Designing a nanobody against ribosomal protein uS11c

How does a binder grip a mostly helical surface where charged and amide side chains mingle with small hydrophobic patches? Polar groups are already comfortable in water, so burying them usually costs energy unless they find new partners. That is the problem posed by this site on the small ribosomal subunit protein uS11c of Chlorella vulgaris. All structures and outcomes here are predictions rather than measurements, and real binding may differ.

Target sequence: MAKKIEKSAKKKFREKVLLGVAHIQSTFNNTIVTITTNKGNVLAWSSAGACGFKGARKKTPLAAKQAAENAAQTCVSQGMREIRVNVKGAGAGREAALRGLRDAGLNITIIRDITPIPHNGCRPPKKRRI

Starting nanobody: AVQLQASGGGFVQPGGSLRLSCAASGFTDPIFRTGWFRQAPGKEREFVSYILTITGSTYYEDSVKGRFTISRDNSKNTVYLQMNSLRAEDTATYYCAALTYSSAAGGNYDYWGQGTQVTVSS

Predicted starting complex, target first:
């Protein structure tokens, strides 16, 4: 059983924000959901670990869904209605996190996969096999 | 003082039904998620089901899906767990728990009710 988290005081003082951006980072071991303003200021976040899931349970769809729900709920209570979503990573939790945002009451308008794609010259070429 | 009051447990034969209730009182910070958990003697507490207050969205542990239905009566601030097709392995103390809007991003359920016993035996 988790105790009340003291960070809730910071959430009580945020201004009303009707539109936000969710950033879902799905790794092999964890799903992290962060909700920001359009300018990038963080409004709320959670993760499978922050929800109290441990070890292999952090990789489950349940953990990802609850992380997204937990991050979203503070924003929804402050009046957020619509959200654009940037998704990074191929972990199994990305679909569950998207559902969690929706089930918490956010209308998802755009979903964008932002997995980094090397631009020509941004990363050294791999050495040639010769 | 915030309270979660779990009730409705009892003794039932396999295949039978029970409806558990979780009545919330004293909450000034609205509940975001209400969940049911269960614990059999000598075992770890396990997740059963939850419901989100605003949207009514539900989630079920695989072993109870199709047999249990979680629901909410908003007018009474009460969450129910309808348990059908009960099996011996459903025998446990059932606990309800709540996560409020002010605490949700920071972790797990913050408030726990006292358990109600469910015993499934012939």

Residues are numbered sequentially along each chain, not by an antibody scheme. Mutations are always in the binder, and each candidate is compared with the current lead, initially the starting nanobody.

What does N108->M do in CDR3, where the asparagine only grazes target C51 and G52? It is predicted to be harmless but no improvement, and is set aside. Methionine rests against target C51 and F53, while the pose shifts and binder Y101 stops packing against target Q73, so gains and losses may cancel.

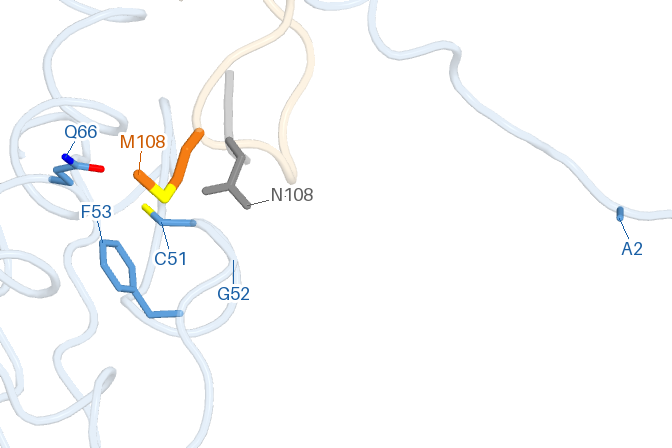
N108->M near target C51, G52 and F53, with the old side chain in gray, the new one in orange and target residues in blue. Each close-up shows one of several predicted models, with close polar atoms joined by dashes; the text counts only contacts that most of the models share.

How does G107->L fare, replacing a CDR3 glycine that brushes target A50, C51 and N70? It ranks level with the current lead, which stays. The binder shifts, but leucine only skims target A50 and N70, apparently adding little useful packing.

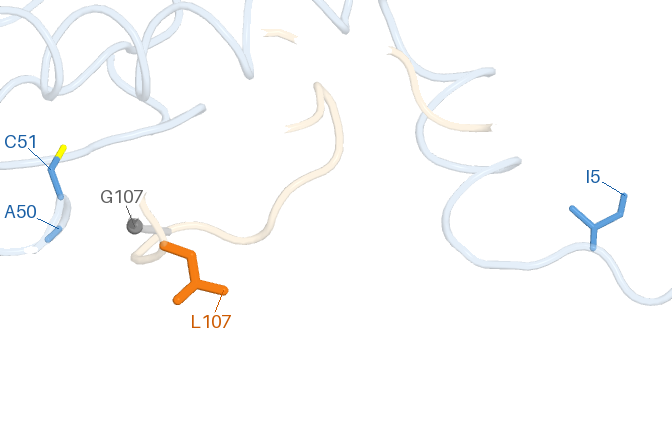
G107->L beside target I5, A50 and C51.

What about Y101->L/A104->Q, where both original CDR3 residues lean on target Q73 and their backbones hydrogen-bond to target Q73 and N70, respectively? This candidate probably ranks lower and is dropped. In a shifted pose, leucine keeps the backbone bond and meets target S77, but glutamine finds no lasting contact, and binder F32 leaves target E69. A looser fit along the helix may be responsible, though neither mutation can be singled out.

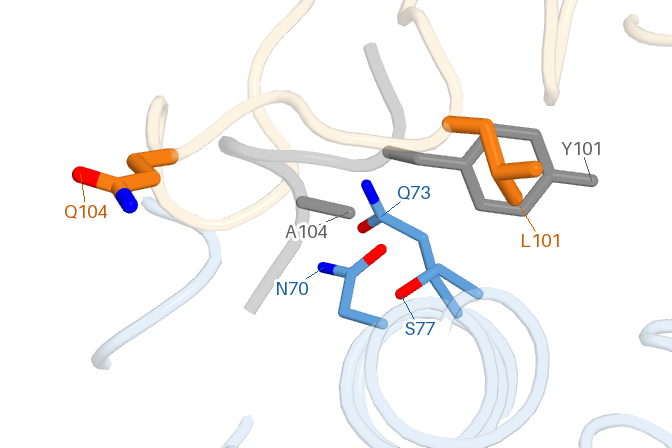
Y101->L/A104->Q with target N70, Q73 and S77.

Does D110->E matter, given that this CDR3 aspartate has no stable contact with the target? The mutation is computed to be unfavorable and is not kept. Glutamate has no partner either, yet the binder moves: its R33 loses target Q66 and a salt bridge to target E69, and its F47 leaves target L62. Local contacts do not explain the movement.

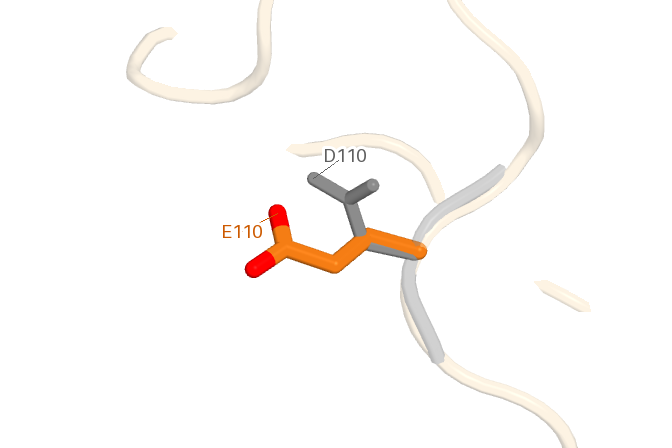
D110->E, with the old binder overlaid on the new pose.

What follows from F32->T/S57->D, when the CDR1 phenylalanine lies against target E69 and Q73 and the CDR2 serine against target D103? Predicted binding is far weaker, so the current lead stands. No reliable pose emerges. Removing a broad aromatic face or placing an acid beside target D103 could each contribute.

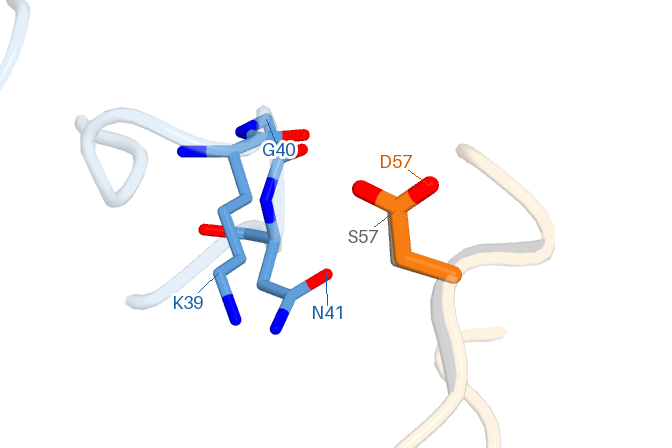
S57->D near target K39, G40 and N41, with the old binder overlaid on the new pose.

What is the effect of R33->K/A105->F? The CDR1 arginine contacts target Q66, forms a salt bridge with target E69 and hydrogen-bonds to target N70, while the CDR3 alanine lightly touches target W45, S46, N70 and T74. The pair scores far below the current lead and is discarded. Its placement is uncertain. Lysine keeps the charge but may not reproduce arginine's spread of hydrogen bonds, and phenylalanine may be too bulky.

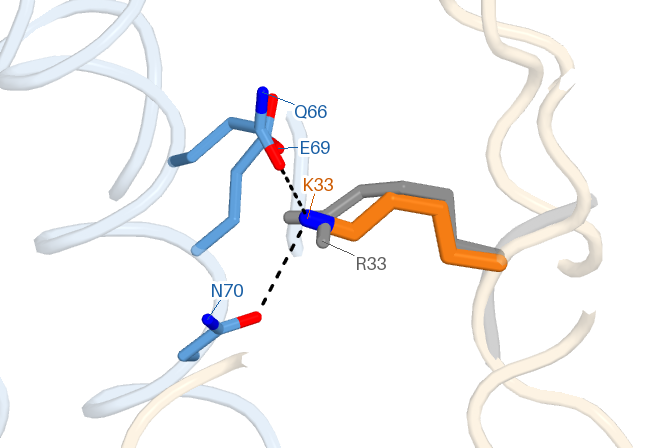
R33->K with target Q66, E69 and N70.

And R33->L/Y59->H, which replaces that same arginine and a CDR2 tyrosine resting on target L62 and K65? This is predicted to be very harmful and is also discarded. Again the pose cannot be trusted. Both candidates lacking binder R33 do badly, suggesting that its polar network matters, although each carries another mutation.

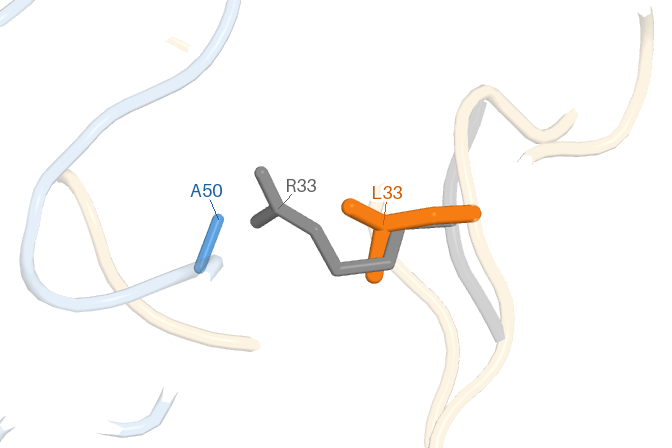
R33->L near target A50, with the old binder overlaid on the new pose.

What happens when Y59->W alone enlarges the ring over target L62 and K65? Predicted binding is about the same, and tyrosine stays. Tryptophan keeps those neighbors and reaches target P61 and target R99, while binder Y101 loses its packing against target Q73. The patch seems to accept a larger aromatic without rewarding it.

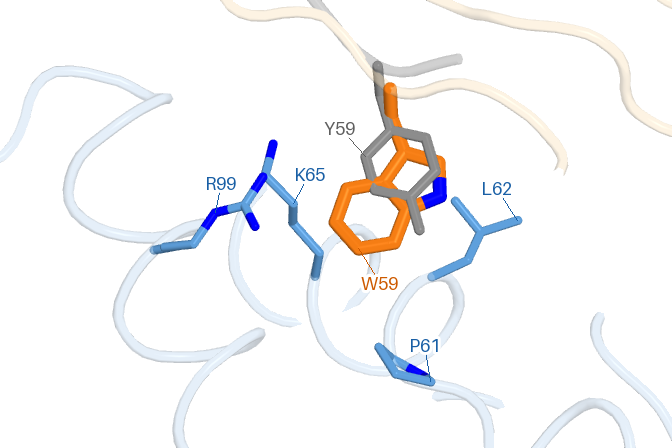
Y59->W with target P61, L62, K65 and R99.

How does I54->M/G106->P compare, where the CDR2 isoleucine has no persistent target contact and the CDR3 glycine just reaches target A50? It ranks higher and becomes the current lead. Methionine settles against target V76, proline skims target S46, A50 and N70, and the backbone of binder T100 bonds to target Q73. New hydrophobic contact, a stiffer loop or both could account for the gain.

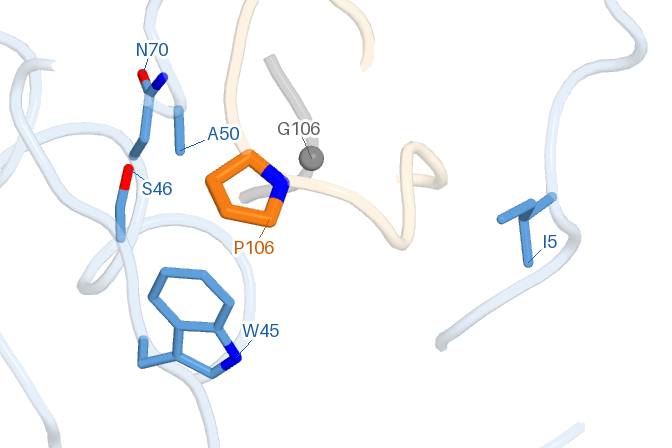
G106->P near target S46, A50 and N70.

What does D110->N do at the CDR3 aspartate that lacks a regular target partner? It is predicted to be helpful and is carried forward. Asparagine makes no lasting contact either, so the interface offers no direct explanation. Removing the negative charge, which glutamate retains, might act indirectly on the loop.

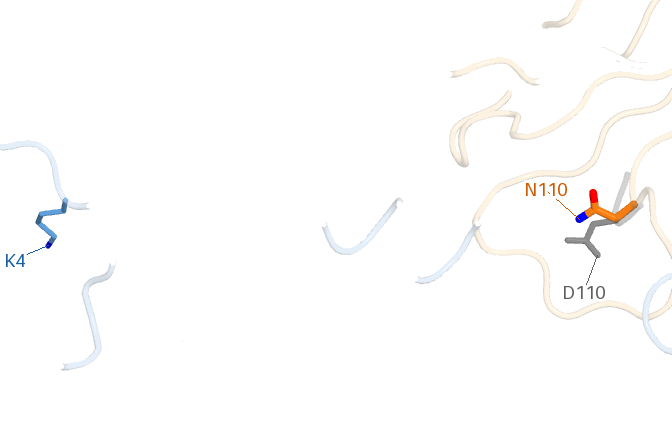
D110->N with target K4.

What comes of L99->R, at a CDR3 leucine on the fringe of target N70 and Q73? The candidate scores above the current lead and replaces it. Arginine lies against both residues and hydrogen-bonds to target Q73. The backbones of binder S103 and G107 also gain bonds to target Q73 and N70, respectively. A long side chain with a polar tip plausibly suits these amides better than leucine does.

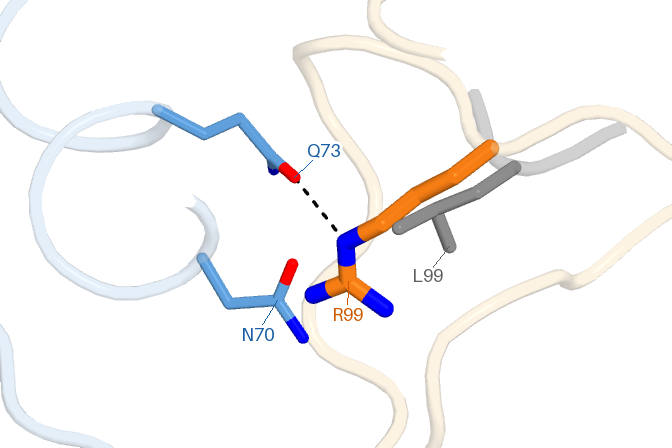
L99->R with target N70 and Q73.

How does R99->K affect this position, where arginine touches target N70 and bonds to target Q73? The ranking hardly moves, and arginine is retained. Lysine packs against both residues, but the bonds to target Q73 from this side chain and from binder S103 disappear. Reach and perhaps positive charge therefore seem more important than those particular bonds.

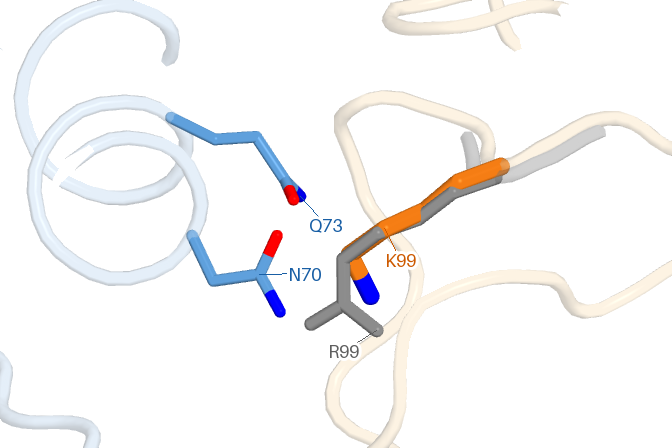
R99->K with target N70 and Q73.

What about G107->Y, now that this glycine's backbone hydrogen-bonds to target N70 and the backbone of target A50? It is computed to be neutral and is not adopted. Tyrosine gives up those bonds and leans on target G52, possibly an even trade.

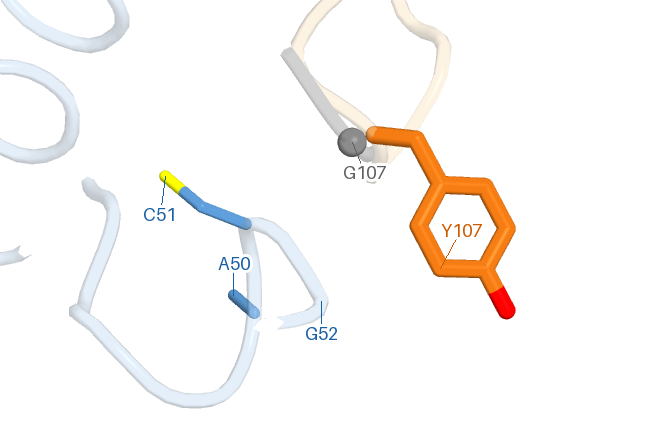
G107->Y beside target A50, C51 and G52.

What does T55->G change in CDR2, where threonine nestles against target D103 and hydrogen-bonds to its backbone? Predicted binding is slightly weaker, so threonine stays. Glycine holds no steady contact, and the backbone bonds from binder S103 to target Q73 and binder G107 to target N70 vanish. Threonine may be a modest anchor that helps seat the other loops.

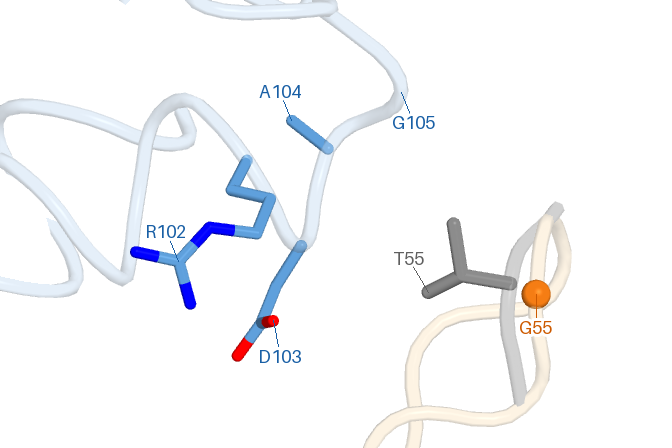
T55->G near target R102, D103 and A104.

The best design overall carries I54->M/L99->R/G106->P/D110->N. It ranks far higher than the starting nanobody, and its interface is predicted with confidence.

Final sequence: AVQLQASGGGFVQPGGSLRLSCAASGFTDPIFRTGWFRQAPGKEREFVSYILTMTGSTYYEDSVKGRFTISRDNSKNTVYLQMNSLRAEDTATYYCAARTYSSAAPGNYNYWGQGTQVTVSS

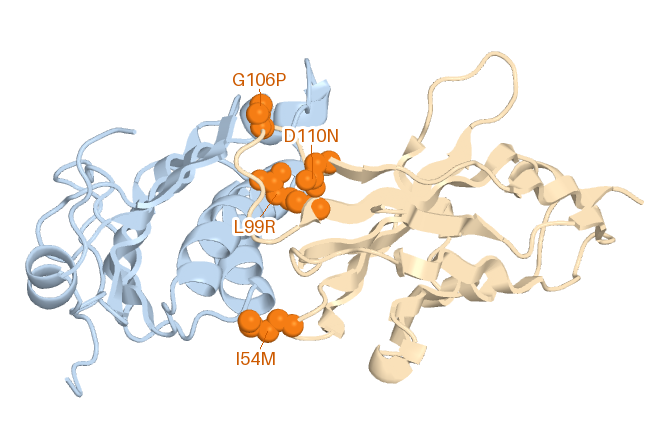
The final complex, with the target in pale blue, the binder in pale orange and side chains that differ from the start as orange spheres.

The predictions favor a binder that meets the polar helix face of target Q66, E69, N70 and Q73 with long basic side chains: arginine at binder position 33, and arginine or lysine at 99. CDR3 adds backbone hydrogen bonds, and binder N108 pairs with the target's amides. Around them, the aromatic binder residues F32, F47, Y50 and Y59 cover the helix from target L62 to Q73. At the edges, binder L52 and the small hydroxyl residues T55 and S57 hold target D103, while binder E44 forms a salt bridge with target R57.

The predictions also favor neutral asparagine at binder position 110, and methionine at 54, reaching target V76, together with proline at 106. Extra bulk at binder positions 59, 107 or 108 brings no expected gain. They argue mildly against glycine at 55, tentatively against Y101->L/A104->Q, plainly against glutamate at 110, and most strongly against the paired mutations that remove binder R33 or that remove F32 while making position 57 acidic.